# Editing a nanobody against an Oscillospiraceae phosphoribosyltransferase domain-containing protein

The starting design is a nanobody modeled against a patch of helices and loops on a phosphoribosyltransferase domain-containing protein from Oscillospiraceae.

Target sequence: MMHPEWSFLADLFFPPCCPFCGKVIRHGEETCPSCADLQPKLMKKALPLKNGGAPFCYAIYVYQGRVRDAILRMKFADEPSVAPFFGRKLAQQLPTEVQPDVVTAVPMSRLHKRKRGYNQSERIARAAAAELGLPYRTLLYKAKKNRTQHRLSAVERFRNVQGVFAAKPAAKQKRILLIDDIATTGATLAECTRVLLREGAQSVLCAAVALAPEPDR

Starting nanobody: QVQLVESGGGLVQAGDSLTLSCAASGRTDTIKAMGWFRQHPGKEREFVASINRLNGKTYYADSVKGRFTISRDDVKNMVYLQMNSLKPEDTAVYYCAARRSGANTDSPSRYDYWGQGTQVTVSS

Here is the predicted structure of the unmutated complex.
Amino acid sequence: MMHPEWSFLADLFFPPCCPFCGKVIRHGEETCPSCADLQPKLMKKALPLKNGGAPFCYAIYVYQGRVRDAILRMKFADEPSVAPFFGRKLAQQLPTEVQPDVVTAVPMSRLHKRKRGYNQSERIARAAAAELGLPYRTLLYKAKKNRTQHRLSAVERFRNVQGVFAAKPAAKQKRILLIDDIATTGATLAECTRVLLREGAQSVLCAAVALAPEPDR
Amino acid sequence: QVQLVESGGGLVQAGDSLTLSCAASGRTDTIKAMGWFRQHPGKEREFVASINRLNGKTYYADSVKGRFTISRDDVKNMVYLQMNSLKPEDTAVYYCAARRSGANTDSPSRYDYWGQGTQVTVSS
């Protein structure tokens, strides 16, 4: 745990910034006053799962406005407070009946292909694990290449994430909390869940910082 | 809102045992850890013990380690402090506290909810 005097010195060089708007804030504050109205609210999104795993994902924000802007700013290495903030808020909102053994993250989100190569979901998951008092472990990785899926149509590839992910043996017999930054259709979370269960996980529960709005109403 | 109500305090002799109870009510579904602090006359609250409600892991202040045991009953939303081999220096007001984080901390400022306290007095 950092001593108070080290916190003060760190603030002189790396002042805390509001995760939503980037404005410099006082030490000990989580957000600036104008963003304080952005309170997390626990929501559930149905997942396209057919055989095991929880049929939903928890989330705490809608992916819009200042929340969307904050998630996009996680792409910048010089904004170190955003992922830890979201991880803490997600952990605080999860119901106590959610009792995982280990926290893990979706590897290489689809935004990763256009970014600097670090995984925001991992940063969120590590902060959530710390806040919950639980271990974080990397339990998933992307398969190197899936050349068989190159013969599928674009629609079929979008719907078929099979073979994209693999699980590590450490997932066996674990109750896993799986974290991503944004849940859209839930297909990535569902496939990661299926892969973890196939490796022998006892259970998988999914959470994301934000839900994208449903496209058709 | 979470309400915490302590019970079980009282006057005992050195060497005796005592069990404190804390009942949590209200929106307890997000409480990840509960613990006990104590406040000696004229001093700040000090950490005694805590338990992570997700995995049952416990933490103790050095001054009580081996003598005190924290435990829980998640069905009743209760946490307990079994205090054995009590000493006069254990005399204090004991507070139940709860937080939405499971991470260990000995800082009172990190706890979200507090009870009103129960007096424990240990005579020599």

Numbering runs sequentially along each chain, without an antibody scheme. All structures and binding effects are computed, and none has been tested by experiment.

All three binding loops (CDRs) meet the target. In CDR1, Asp29 and Ile31 hydrogen-bond through their backbones to target Thr96, while Lys32 bonds to the backbone of target Ala91, Gln92 and Leu94. CDR2 residues 52 to 55 lie against target Thr96, Gln99, Leu132 and Leu134. In CDR3, Arg100 rests on target Gln92, and residues 101 to 103 bond to the backbone of target Glu131.

Each mutant is made from and compared with the template, the best design so far.

## 1. p.Gly102Leu

With p.Gly102Leu in CDR3, predicted affinity falls sharply. The template's Gly102 shares a backbone-to-backbone hydrogen bond with Glu131 in a target helix, whereas the mutant cannot be placed reliably. Such a close approach may leave no room for a side chain.

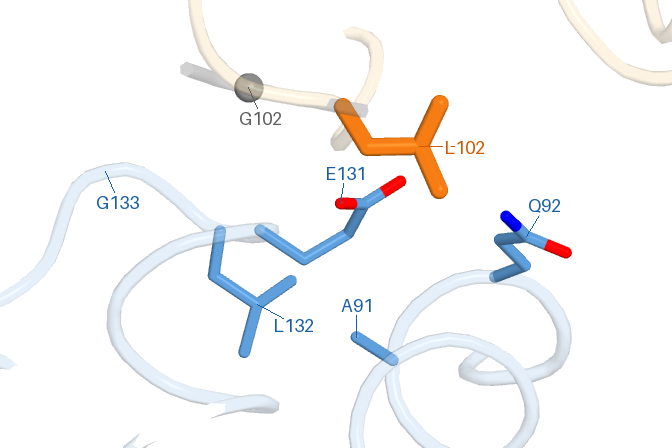
Close-up of p.Gly102Leu, with the old residue gray, the new side chain orange, and target residues including Gln92, Glu131 and Leu132 blue. Here and below, any dashes link polar atoms that lie close in one sampled model; the discussion ignores those that don't recur across predictions.

## 2. p.Gly102Ile + p.Asn104Met

Predicted affinity falls steeply for p.Gly102Ile + p.Asn104Met, both in CDR3. Gly102 bonds to target Glu131, Asn104 has no lasting contact, and the mutant has no dependable binding mode. Crowding by isoleucine is plausible, but the two effects cannot be separated.

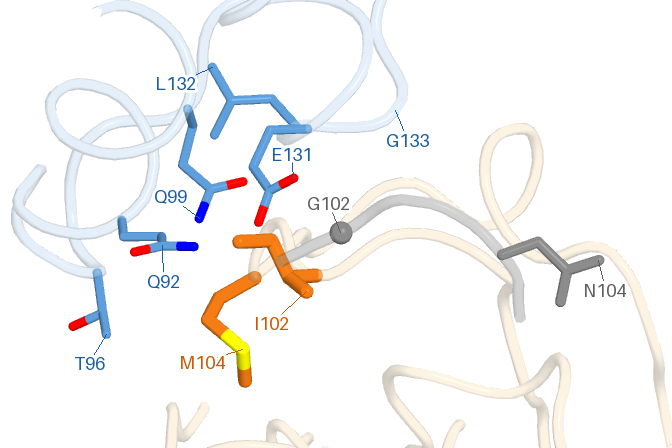
The p.Gly102Ile + p.Asn104Met edits, with target residues including Glu131, Leu132 and Gly133.

## 3. p.Gly102Ala

The edit p.Gly102Ala brings a large fall in predicted affinity. Adding just a methyl group beside the backbone bond to target Glu131 leaves the complex uncertain. This suggests that CDR3 needs either glycine's small size or the backbone angles it readily adopts.

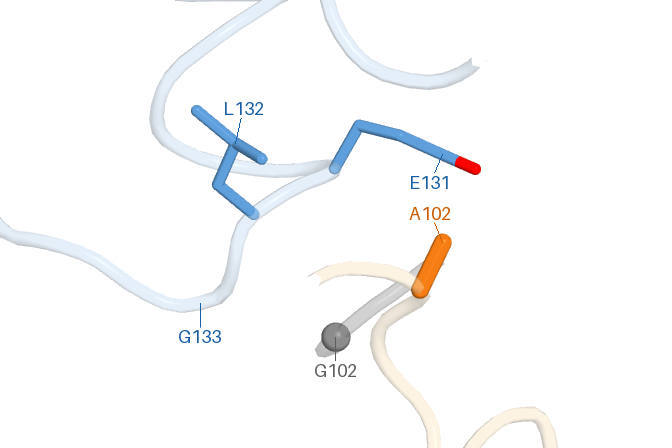
The p.Gly102Ala edit beside target Glu131, Leu132 and Gly133.

## 4. p.Ser101Arg

When CDR3 carries p.Ser101Arg, predicted affinity falls far below the template's. Ser101 sits against target Glu131 and hydrogen-bonds to its backbone; with arginine, no convincing arrangement emerges. Arginine could in principle pair with glutamate, but the backbone bond probably calls for a short side chain with a hydrogen-bond donor.

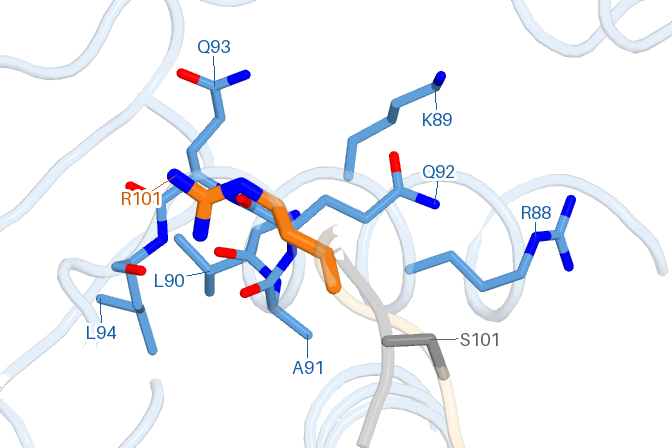
The p.Ser101Arg mutant laid onto the template's pose, with target Arg88 through Leu94.

## 5. p.Gly102Phe

For p.Gly102Phe, predicted affinity falls heavily. The model offers no trustworthy contacts to replace glycine's bond with target Glu131. An aromatic ring fares like alanine and leucine, consistent with a CDR3 position that has little tolerance for side chains.

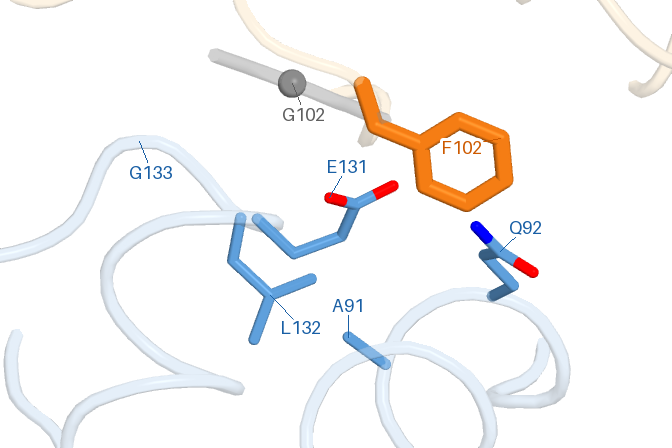
The p.Gly102Phe edit with target Ala91, Gln92 and Glu131 through Gly133.

## 6. p.Arg53Ser

Introducing p.Arg53Ser into CDR2 makes predicted affinity fall sharply. Arg53 leans on target Thr96 and bonds through its backbone to target Gln99, while the mutant's placement is unresolved. Serine has the same backbone groups, so the likelier loss is the packing surface of the long arginine side chain.

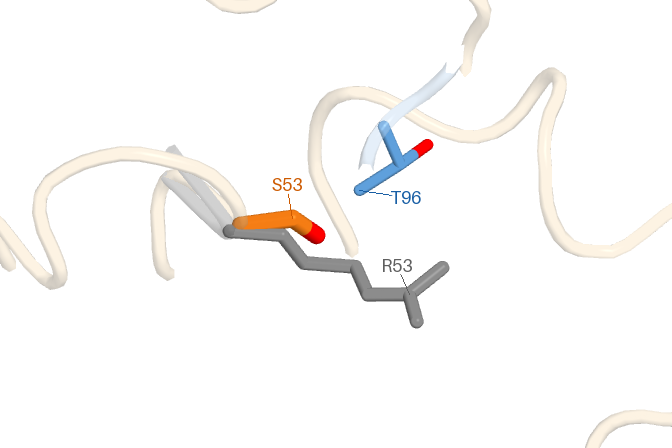
The p.Arg53Ser mutant laid onto the template's pose beside target Thr96.

## 7. p.Arg53Met + p.Ser101Asp

A large fall in predicted affinity follows p.Arg53Met + p.Ser101Asp. The template uses these CDR2 and CDR3 positions to hold target Thr96, Gln99 and Glu131, and the mutant finds no reliable fit. Aspartate lacks serine's donor hydroxyl and may repel Glu131, while methionine removes arginine's charge. Either edit, or both, could be responsible.

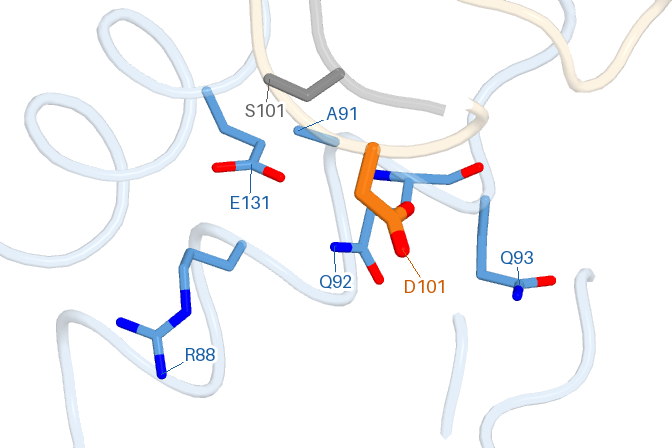
The p.Ser101Asp edit laid onto the template's pose, with target residues including Arg88, Gln92 and Glu131.

## 8. p.Asp29Ile + p.Gly102Pro

Combining p.Asp29Ile + p.Gly102Pro makes predicted affinity fall steeply. Asp29 in CDR1 and Gly102 in CDR3 form backbone bonds with target Thr96 and Glu131, respectively; their replacements cannot be located with confidence. Proline restricts the backbone and lacks an amide hydrogen, so it may disrupt CDR3. The effect of Ile29 alone is unknown.

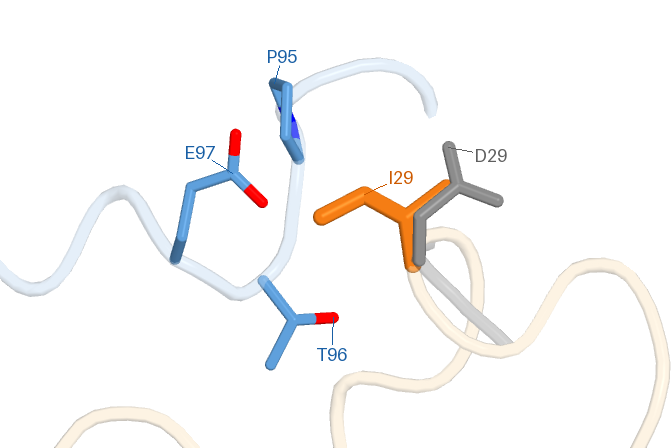
The p.Asp29Ile edit laid onto the template's pose, with target Pro95, Thr96 and Glu97.

## 9. p.Leu54Phe

Predicted affinity falls greatly with p.Leu54Phe in CDR2. Leu54 nestles against target Thr96, Leu132 and Leu134, but the mutant has no well-defined orientation. Phenylalanine keeps the hydrophobic character, so its larger, rigid ring is probably a poor fit for this patch.

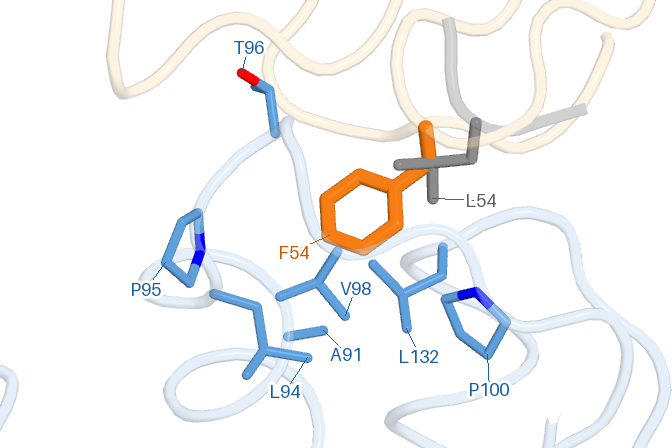
The p.Leu54Phe edit among target residues including Leu94, Thr96 and Leu132.

## 10. p.Asn52Leu

The CDR2 edit p.Asn52Leu causes a large fall in predicted affinity. Asn52 hydrogen-bonds to the backbone of target Leu132, which a leucine side chain cannot do, and the mutant yields no credible complex. The residues are similar in size, which points to the lost amide. The starting design remains the template.

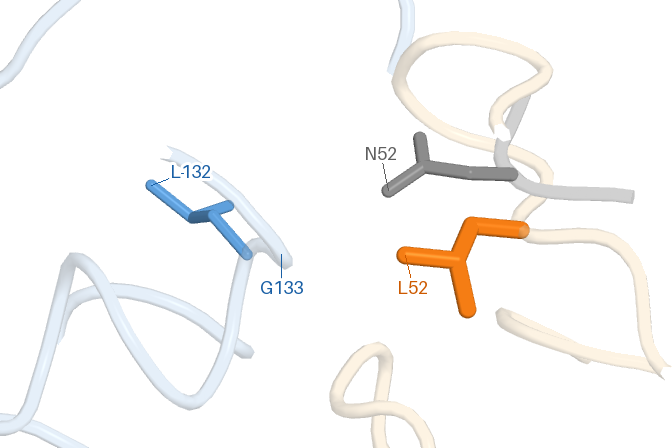
The p.Asn52Leu edit beside target Leu132 and Gly133.

## 11. p.Leu54Ile

With p.Leu54Ile in CDR2, predicted affinity rises. Ile54 keeps leucine's contacts with target Leu132 and Leu134 and rests against Gln99 in place of Thr96. Moving the branch nearer the backbone, at the same size and hydrophobicity, appears to suit this surface better. This mutant becomes the template.

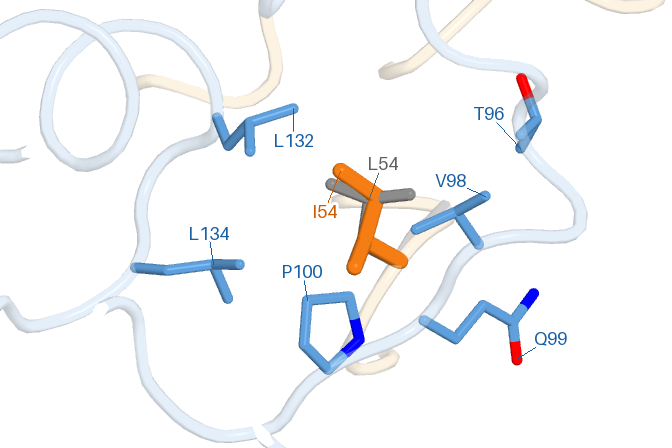
The p.Leu54Ile edit with target residues including Thr96, Gln99, Leu132 and Leu134.

## 12. p.Ile54Glu

Predicted affinity falls sharply with p.Ile54Glu. Where Ile54 touches target Gln99, Leu132 and Leu134, Glu54 holds no persistent contact, and the nanobody sits differently. The cost of burying a charge against two leucines is a likely cause. The template keeps Ile54.

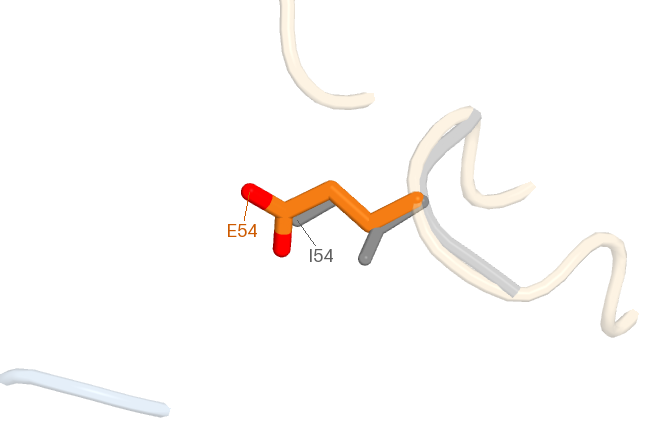
The p.Ile54Glu edit, with the template laid onto the new pose and no target residue near enough to draw.

## 13. p.Thr30Gln + p.Arg110Lys

For p.Thr30Gln + p.Arg110Lys, predicted affinity rises. In CDR1, Thr30 only grazes target Gln92, Gln93, Leu94 and Thr96, whereas Gln30 lies against Gln93 and hydrogen-bonds to its backbone and side chain. CDR3 position 110 has no stable target contact before or after. Glutamine's longer reach is a plausible explanation, although neither edit is tested alone. Both enter the template.

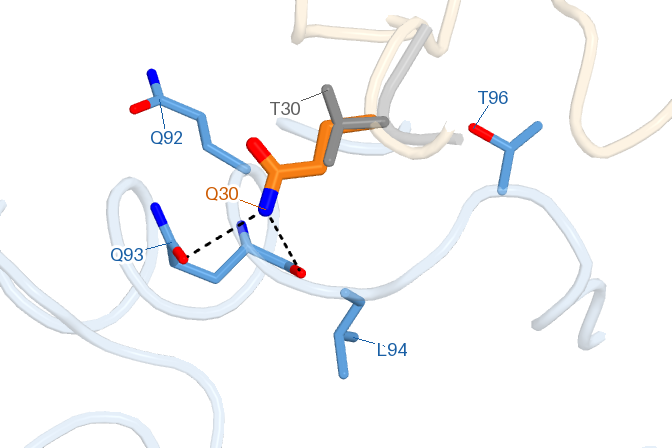
The p.Thr30Gln edit with target Gln92, Gln93, Leu94 and Thr96.

## 14. p.Asn104Glu

The CDR3 edit p.Asn104Glu gives a rise in predicted affinity. Neither asparagine nor glutamate consistently touches the target here, so the contacts do not explain the gain. The edit is carried forward.

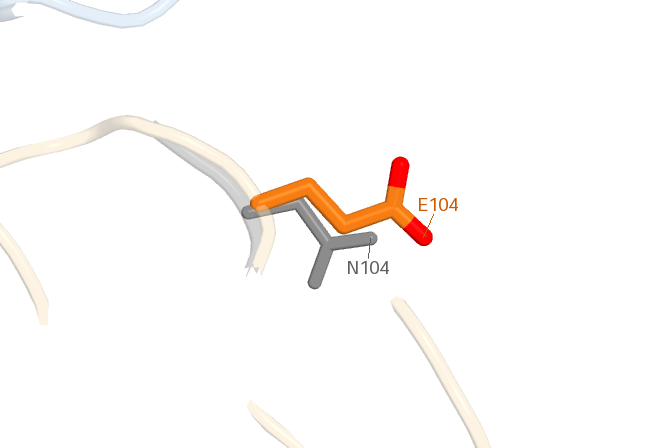
The p.Asn104Glu edit, with no target residue near enough to draw.

## The resulting design

The best design is p.Thr30Gln + p.Leu54Ile + p.Asn104Glu + p.Arg110Lys. Its predicted affinity is far above that of the start, and its interface is modeled with confidence.

Final nanobody: QVQLVESGGGLVQAGDSLTLSCAASGRTDQIKAMGWFRQHPGKEREFVASINRINGKTYYADSVKGRFTISRDDVKNMVYLQMNSLKPEDTAVYYCAARRSGAETDSPSKYDYWGQGTQVTVSS

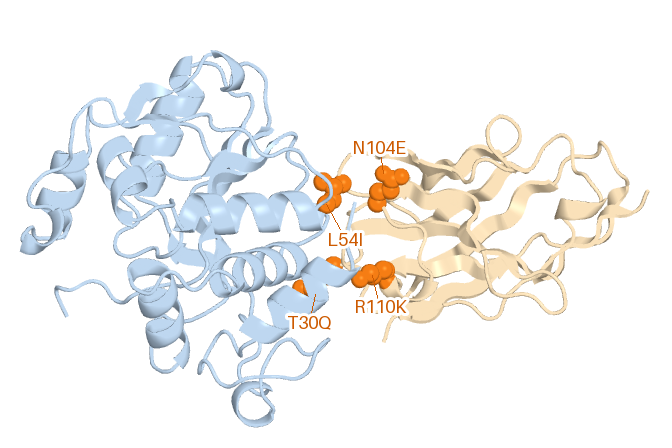
The whole final complex, with the target pale blue, the nanobody pale orange, and side chains that differ from the start as orange spheres.

## What this target wants from a binder

The predictions favor a binder that hydrogen-bonds to the target's exposed backbone and covers a small hydrophobic patch. In CDR1, the backbones of Asp29 and Ile31 hold target Thr96, and the long donor side chain of Lys32 reaches the backbone of target Ala91, Gln92 and Leu94. Gln30, favored together with Lys110, adds packing and a bond to the backbone of target Gln93.

In CDR2, the models favor the amide of Asn52 at the backbone of target Leu132, and the long Arg53 against target Thr96. Position 54 does best with a medium aliphatic side chain: in the final complex, isoleucine contacts target Gln99 and shares Leu134 with the binder's Asn55. In CDR3, the small hydroxyl-bearing Ser101 and Gly102 are preferred beside target Glu131. Glu104 helps for reasons that remain unclear.

The predictions argue against a side chain at 102, arginine at 101, serine at 53, leucine at 52, and phenylalanine or glutamate at 54.